# Antibody Fv designs against Actinoplanes flavin reductase

The target is flavin reductase from Actinoplanes.

Target sequence: MDGGHRPKRPEWDCAACGRDWPCDPAREELAADTGGGTTLAVLMWTYLEDFALDAGPGPFAGAFDRFIAWTRGGTRGQ

Starting Fv, with heavy and light chains each numbered sequentially: VH: QVQLQQPGTDLVKPGASVKLSCKASGYTNDFYYFHWVKQRPGQGLEWIGNIFLLDGEINQNEKFKNKATLTVDKSSSTAYMHLSSLTSEDSAVYYCAILEGLTFYWGQGTTLTVSS VL: DIVMTQSQKFMSTSVGDRVSVTCKASQNVRNVVAWYQQKPGQSPKALIYSASKRHSGVPDRFTGSGSGTDFTLTISDVQSEDLTEYFCEQYLYLPFTFGGGTKLEIK

Co-folded model of the target and the binder:
Amino acid sequence: MDGGHRPKRPEWDCAACGRDWPCDPAREELAADTGGGTTLAVLMWTYLEDFALDAGPGPFAGAFDRFIAWTRGGTRGQ
Amino acid sequence: QVQLQQPGTDLVKPGASVKLSCKASGYTNDFYYFHWVKQRPGQGLEWIGNIFLLDGEINQNEKFKNKATLTVDKSSSTAYMHLSSLTSEDSAVYYCAILEGLTFYWGQGTTLTVSS
Amino acid sequence: DIVMTQSQKFMSTSVGDRVSVTCKASQNVRNVVAWYQQKPGQSPKALIYSASKRHSGVPDRFTGSGSGTDFTLTISDVQSEDLTEYFCEQYLYLPFTFGGGTKLEIK
Repeated sequence: MDGGHRPKRPEWDCAACGRDWPCDPAREELAADTGGGTTLAVLMWTYLEDFALDAGPGPFAGAFDRFIAWTRGGTRGQ
Repeated sequence: QVQLQQPGTDLVKPGASVKLSCKASGYTNDFYYFHWVKQRPGQGLEWIGNIFLLDGEINQNEKFKNKATLTVDKSSSTAYMHLSSLTSEDSAVYYCAILEGLTFYWGQGTTLTVSS
Repeated sequence: DIVMTQSQKFMSTSVGDRVSVTCKASQNVRNVVAWYQQKPGQSPKALIYSASKRHSGVPDRFTGSGSGTDFTLTISDVQSEDLTEYFCEQYLYLPFTFGGGTKLEIK
């Protein structure tokens, strides 16, 4: 993950491209580094917990899709 | 809360096969893995493998690739583990667990006794 | 496979004491470590996830710490019901692996 597409906390914009992290390049790097699957999902859950701590209490619409759903490429309904 | 139901005991003879079940309820979504863990008396816990509910993708500990076969029935939220060619080394408590997020929820375990 | 080592199989303690159970991973597992309590004849009870986060309903005398390779479960003000077995698990890399366990006994 040292390729520059890292989250800028507490905003969680990508430090390299300015899009919401994980951006597409970050997703590719994370999948490659973990080998995908269970390990990727667990890692992304750890990031989601950090994001939730930074955002504070409240609903986090889209957070599951942003952080988790993509870890299972081609999950139901794509 | 997530609850997992497993049969309590099974007694089988060497050379037979058995199919263990694990039914989940109370979960908040269907994005989770069923995990299976073996615990022999006086020995530690060993992870056997997991299976994803939605698409049935399996990850399995190489140690168990020729012993255990994992399946899932999505409609009933039930996972199964088939153990073949049973020997006394297969006598153990077999737990199922669900990893939902970063939290494991455990079943009560099935005690399998392989004895002649 | 990542080896999770609990170097003390048995530890003696007294009610009211503070005790620390250690777990060492053979390689970096970040903070993706859980701690479990297991009483005889029962399933494992999850105490700690993500190295330091307490499960709902777990008394605050249980605390977890560490990251990378060195992890600790600390029990402050030990109660008689705490005199049982504890083990760690790494659940980042497959296969998931467990520590061998540490049994707390009355001194």

All structures and binding outcomes here are predicted by computation, and none is measured.

## The heavy-chain loops along the target helices

The first design has glutamine in place of heavy Asn59 and aspartate in place of heavy Gly101, and the modelled interface deteriorates. Gln59 still hydrogen bonds to target Thr38, through that residue's backbone, while Asp101 only grazes target Trp45, as glycine does. New contacts form elsewhere, but heavy Asn50 loses its hydrogen bond to Thr38, and light Arg30 and Val32 come away from target Leu43 and Val42. The starting Fv remains the running best.

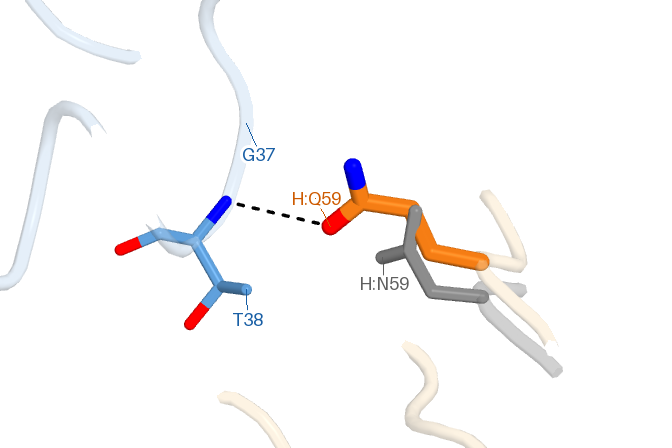
Glutamine in place of heavy Asn59 near target Gly37 and Thr38, with the old side chain gray, the new one orange and target residues blue. Here and below, any dashes link polar atoms that lie close in one sampled model; some don't hold up in repeat predictions, and the text doesn't count them.

Lysine in place of heavy Phe52 is predicted to weaken binding greatly. The phenylalanine ring lies against target Arg72, whereas the lysine variant cannot be placed reliably. Trading that ring for a positive charge beside an arginine probably removes packing and adds repulsion.

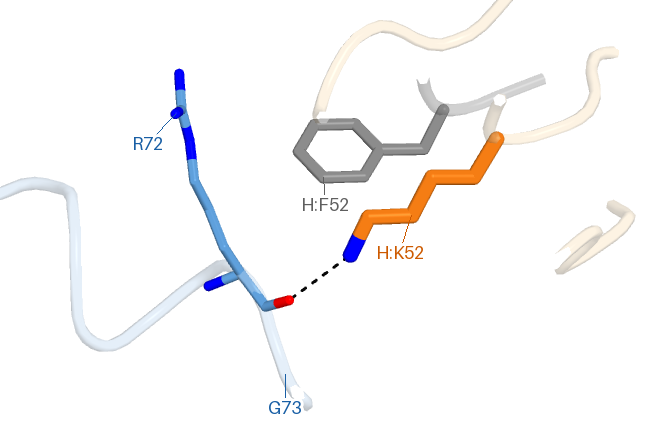
Lysine in place of heavy Phe52, with target Arg72 and Gly73.

With isoleucine in place of heavy Phe31, the modelled interaction gets weaker. Phe31 covers a patch formed by target Phe64, Ile68, Ala69 and Arg72. The variant's pose is uncertain, but a smaller, branched side chain plausibly covers this surface less well, despite being hydrophobic.

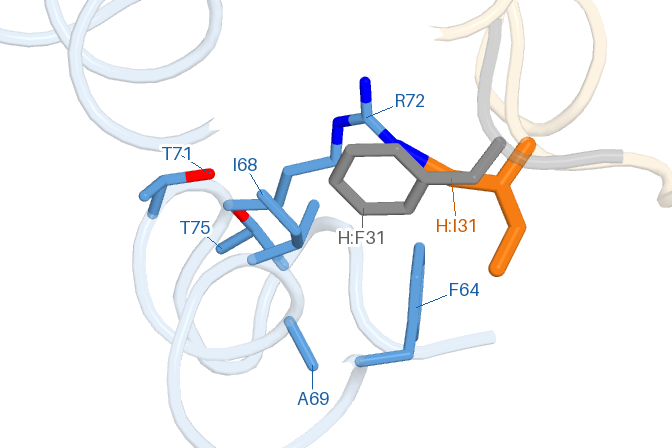
Isoleucine in place of heavy Phe31, with target Phe64, Ile68, Ala69 and Arg72.

Serines in place of heavy Gly101 and Leu102, with threonine in place of light Ser50, make the modelled interface deteriorate sharply. Leu102 rests against target Trp45, Thr46 and Glu49, while the other two original residues hardly reach the target. No dependable pose emerges. Loss of the leucine's nonpolar bulk is a likely cause, though it is not isolated.

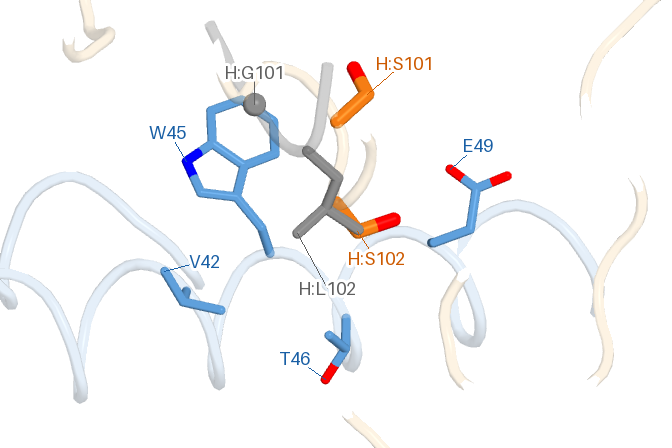
Serines in place of heavy Gly101 and Leu102, with target Val42, Trp45, Thr46 and Glu49.

## The light chain and its neighbours near target Thr39

Tryptophan in place of light Tyr93 is predicted to strengthen binding. Either ring sits against target Thr39, and neighbouring light Leu92 now also reaches target Leu43. The larger ring may settle the loop more snugly on the helix. This design becomes the running best, and Trp93 is carried forward.

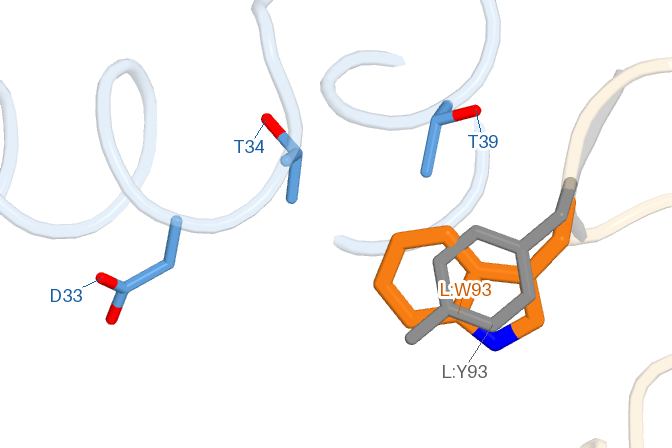
Tryptophan in place of light Tyr93, with target Asp33, Thr34 and Thr39.

A design with phenylalanine in place of heavy Leu102, proline in place of light Val32 and glutamine in place of light Leu92 has a much weaker modelled interaction. In the running best, the original residues all meet target Val42, and Leu92 also makes a backbone hydrogen bond to target Thr39. The variant has no trustworthy pose, perhaps because this hydrophobic cluster cannot absorb so much change in shape and polarity.

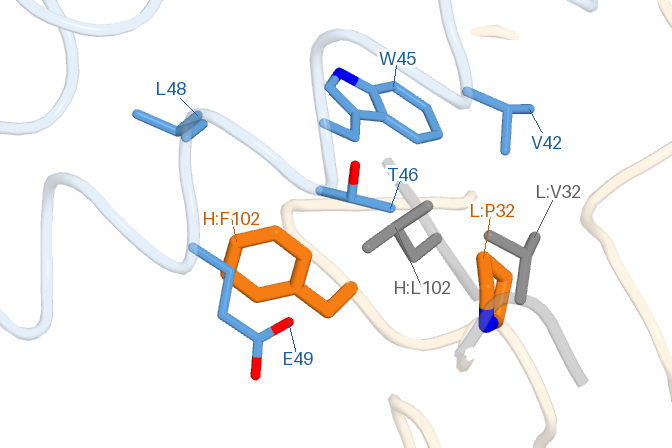
Phenylalanine in place of heavy Leu102 and proline in place of light Val32, with target Val42, Trp45, Thr46 and Glu49.

With phenylalanine in place of heavy Tyr32, histidine in place of light Arg30 and tyrosine in place of light Trp93, the modelled interface deteriorates. Heavy position 32 makes no lasting contact either way, His30 loses the arginine's packing against target Leu43, and Tyr93 still meets target Thr39. Undoing the earlier tryptophan gain probably contributes, and the lost Leu43 contact may too.

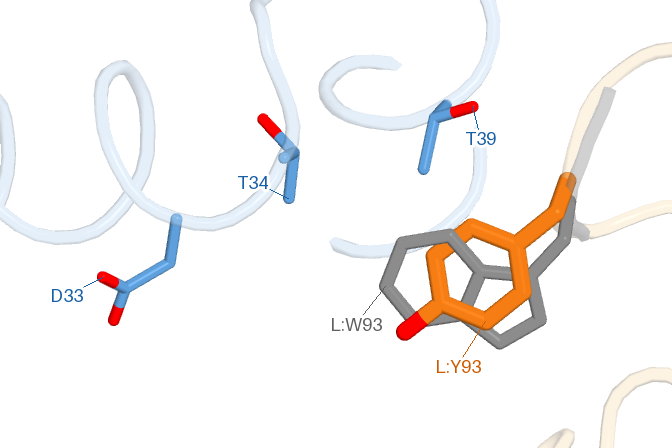
Tyrosine in place of light Trp93, with target Asp33, Thr34 and Thr39.

Valine in place of heavy Tyr33, tyrosine in place of light Arg30 and glycine in place of light Leu92 are together predicted to weaken binding severely. Beforehand, Tyr33 touches target Thr38, Arg30 touches target Leu43, and Leu92 lies across target Val42 and Leu43. The variant's placement is unresolved, but valine and glycine would both offer less packing surface.

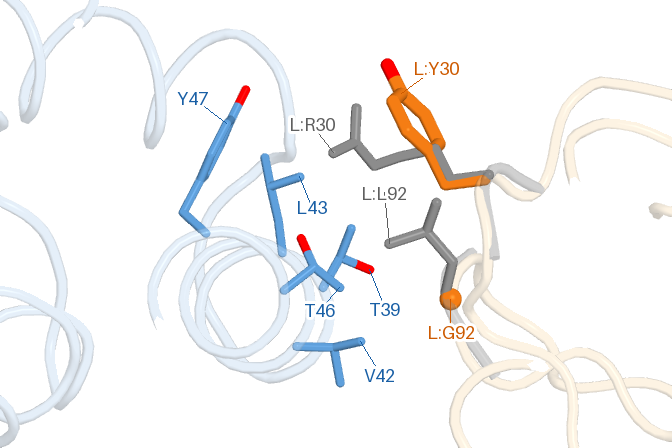
Tyrosine in place of light Arg30 and glycine in place of light Leu92, overlaid on the earlier pose near target Thr39, Val42 and Leu43.

## The surfaces around target Thr38 and Trp45

Arginine in place of heavy Asn50, paired with glycine in place of heavy Leu54, makes the modelled interaction much weaker. Asn50 hydrogen bonds to target Thr38, while Leu54 has no persistent contact at this stage. No reliable complex results. A long, charged arginine may crowd Thr38, although the glycine could also loosen the loop.

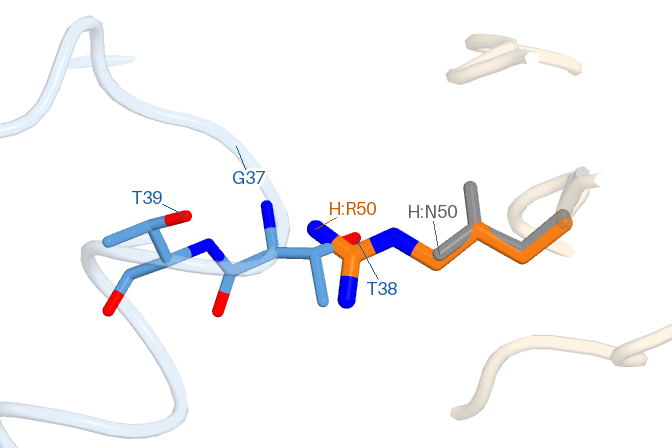
Arginine in place of heavy Asn50, overlaid on the earlier pose near target Gly37, Thr38 and Thr39.

The next design puts alanine in place of heavy Phe52, phenylalanine in place of heavy Gly101 and aspartate in place of light Phe96, and the modelled interface deteriorates. Phe101 gains packing against target Trp45. However, Ala52 no longer reaches target Arg72, Asp96 leaves target Thr38, and heavy Phe31 loses target Ala69. The added ring apparently does not make up for those removed.

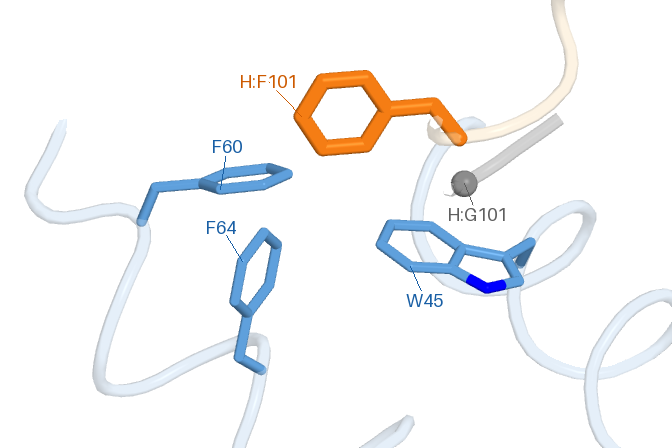
Phenylalanine in place of heavy Gly101, with target Trp45, Phe60 and Phe64.

On its own, valine in place of heavy Tyr33 is predicted to weaken binding greatly. The position's contact with target Thr38 disappears, heavy Phe31 loses target Ile68, and light Leu92 loses target Leu43. A short, branched side chain here seems to disturb how both chains sit.

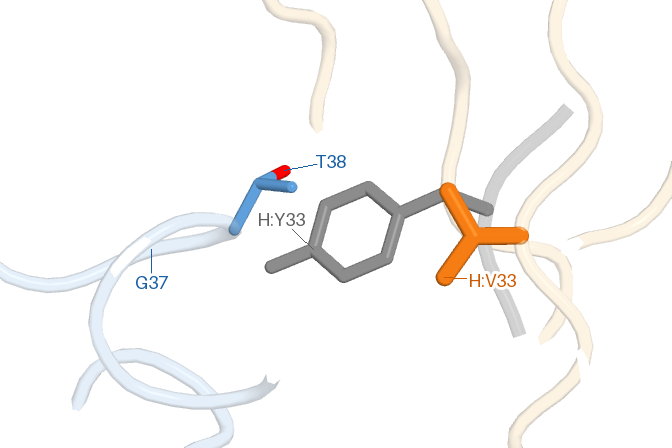
Valine in place of heavy Tyr33, with target Gly37 and Thr38.

With leucine in place of light Tyr91, the modelled interface deteriorates sharply. Tyr91 only brushes target Val42, and the variant cannot be positioned with confidence, so direct contacts do not explain the result. The ring may support the surrounding loops.

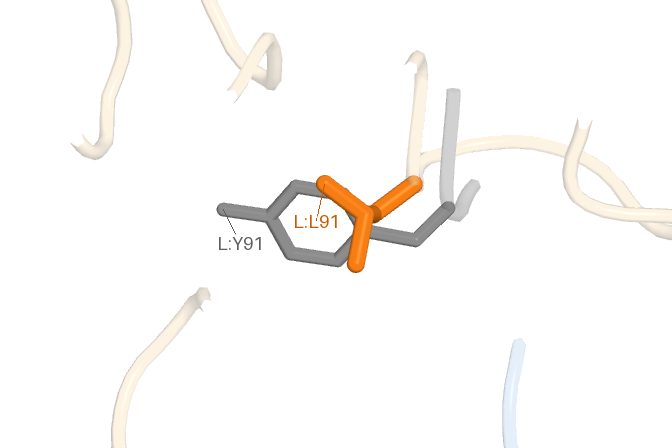
Leucine in place of light Tyr91, with no target residue near enough to draw.

With glutamine in place of heavy Tyr33 and alanine in place of heavy Asn50, the modelled interface improves. The tyrosine's packing and the asparagine's hydrogen bond at target Thr38 give way to glancing contacts, and light Leu92 loses target Leu43. Heavy Phe52, however, now lies against target Gly37, Thr38 and Ala41 as well as Arg72. The smaller pair may make room for that ring to approach, though neither substitution can be credited alone. Both join light Trp93 in the new running best.

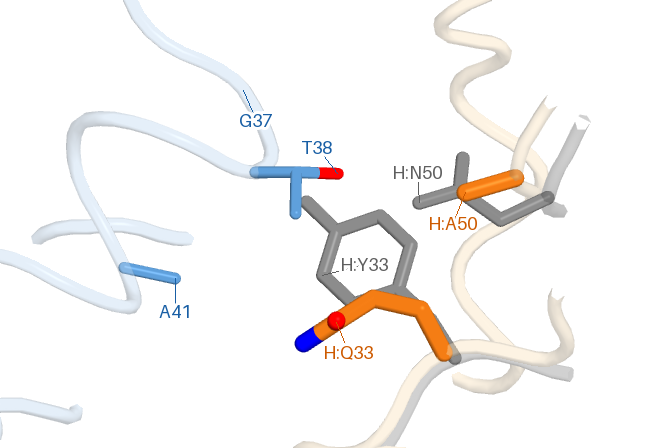
Glutamine in place of heavy Tyr33 and alanine in place of heavy Asn50, with target Gly37, Thr38 and Ala41.

Aspartate in place of heavy Phe52 makes the modelled interaction weaker. An acid might seem suited to target Arg72, but Asp52 holds no stable contact, and heavy Glu57 loses its salt bridge to that arginine. New contacts from heavy Gln33 and light Leu94 to target Thr38 appear too little to replace the ring's broad packing.

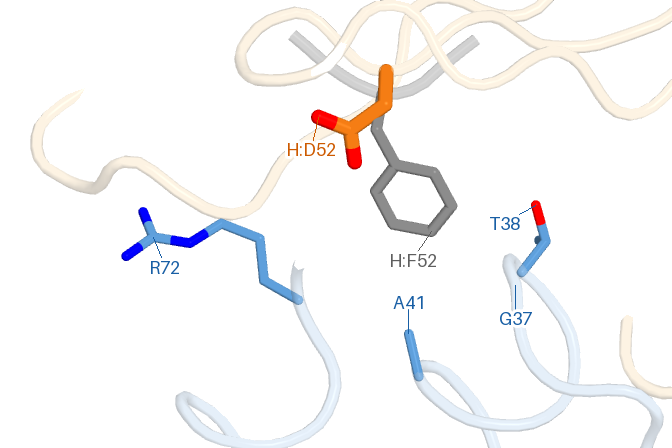
Aspartate in place of heavy Phe52, with target Gly37, Thr38, Ala41 and Arg72.

Histidine in place of heavy Leu102 and arginine in place of light Ser50 are predicted to weaken binding greatly. His102 hydrogen bonds to target Val42 and Thr46, and Arg50 forms salt bridges with target Glu49 and Asp50. Against this, the leucine's packing on Val42 and Glu49 is gone, light Lys53 loses its bridge to Glu49, and light Arg30 leaves target Leu43. The new bonds may not repay the cost of burying polar groups where leucine fits.

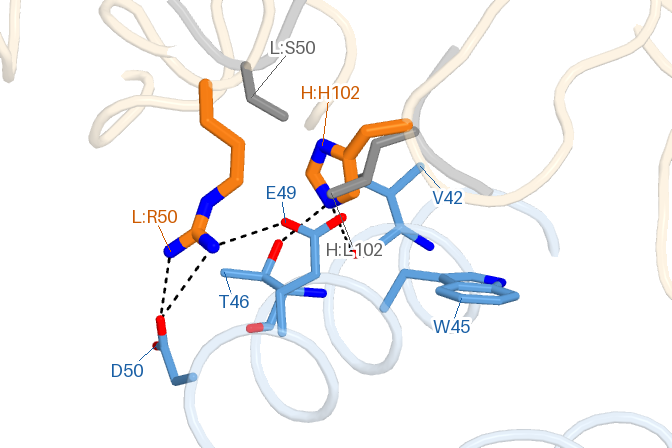
Histidine in place of heavy Leu102 and arginine in place of light Ser50, with target Val42, Trp45, Thr46, Glu49 and Asp50.

## CDR-L3 at target Thr38 and Thr39

Proline in place of light Leu94 leaves predicted binding about the same. Leucine only skims target Thr39, and proline skims both Thr38 and Thr39. Heavy Gln33 and Asn59 gain packing on Thr38 and light Trp93 reaches target Thr34, but light Phe96 loses Thr38. These shifts seem to cancel, and the proline is not kept.

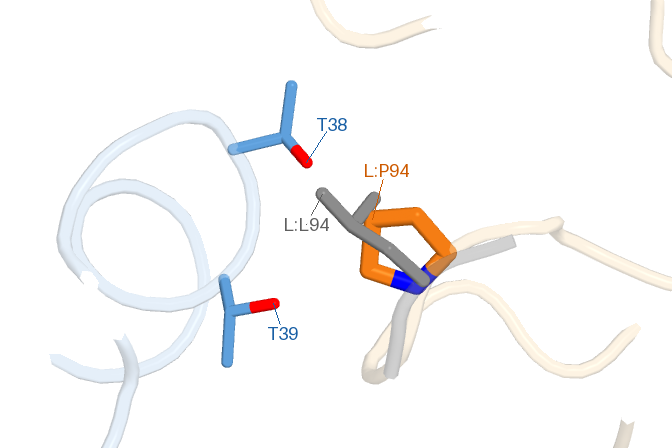
Proline in place of light Leu94, with target Thr38 and Thr39.

Leucine in place of heavy Asn29, arginine in place of heavy Thr103 and tryptophan in place of light Leu94 make the modelled interaction stronger. Trp94 presses against target Thr38 and makes a backbone hydrogen bond to target Thr39. Heavy Gln33 gains packing and a hydrogen bond at Thr38, where heavy Asn59 trades a hydrogen bond for packing. Neither Leu29 nor Arg103 keeps a target contact, so the tryptophan is the likeliest contributor, though it is not tested alone. All three substitutions enter the running best.

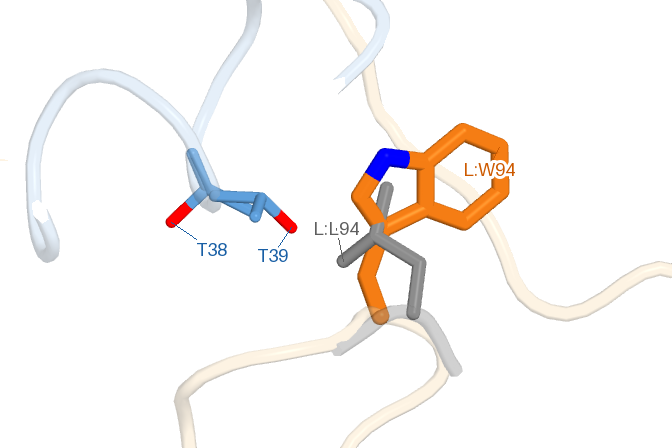
Tryptophan in place of light Leu94, with target Thr38 and Thr39.

With isoleucine in place of heavy Glu100 and tyrosine in place of light Phe96, the modelled interface is about as favorable as before. Position 100 has no lasting contact in either form. Tyr96 keeps the ring's packing on target Thr38 and adds hydrogen bonding, while heavy Gln33 loses its packing there. The extra polar contact brings no evident net gain, and neither substitution is kept.

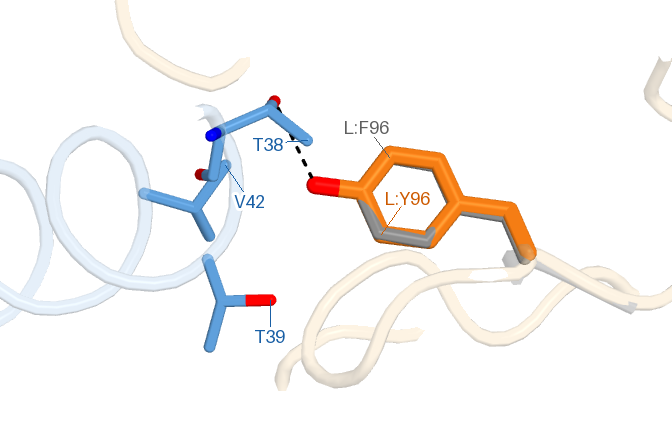
Tyrosine in place of light Phe96, with target Thr38, Thr39 and Val42.

## The whole interface

The best design overall carries heavy Leu29, Gln33, Ala50 and Arg103 with light Trp93 and Trp94. It is predicted to bind much more strongly than the starting Fv, and its interface is modelled with confidence.

Final sequence: VH: QVQLQQPGTDLVKPGASVKLSCKASGYTLDFYQFHWVKQRPGQGLEWIGAIFLLDGEINQNEKFKNKATLTVDKSSSTAYMHLSSLTSEDSAVYYCAILEGLRFYWGQGTTLTVSS VL: DIVMTQSQKFMSTSVGDRVSVTCKASQNVRNVVAWYQQKPGQSPKALIYSASKRHSGVPDRFTGSGSGTDFTLTISDVQSEDLTEYFCEQYLWWPFTFGGGTKLEIK

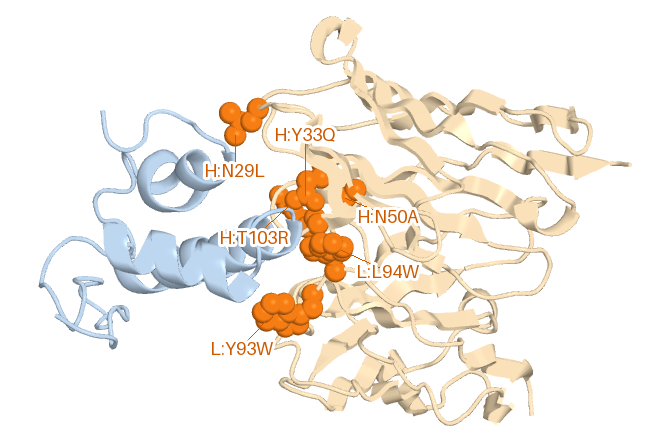
The final complex, with the target pale blue, the binder pale orange and side chains that differ from the start as orange spheres.

The predictions favor aromatic packing around target Thr38 and Thr39, supplied by light Trp93, light Trp94, a phenylalanine or tyrosine at light 96, and heavy Phe52. Beside these rings, they favor heavy Gln33 paired with a small Ala50. At target Arg72, the preferred arrangement combines the rings of heavy Phe31 and Phe52 with salt bridges from heavy Asp55 and Glu57, although those acids are never varied. Along target Val42 to Glu49, it keeps the aliphatic heavy Leu102, light Val32 and light Leu92, flanked by light Arg30 on Leu43 and light Lys53 paired with Glu49.

The predictions disfavor a charge of either sign at heavy 52, isoleucine at heavy 31, valine at heavy 33 and leucine at light 91. Designs that replace heavy Leu102 or put arginine at heavy 50 also fare much worse, though always alongside other substitutions. Overall, the models favor keeping close nonpolar packing over trading it for extra hydrogen bonds or salt bridges.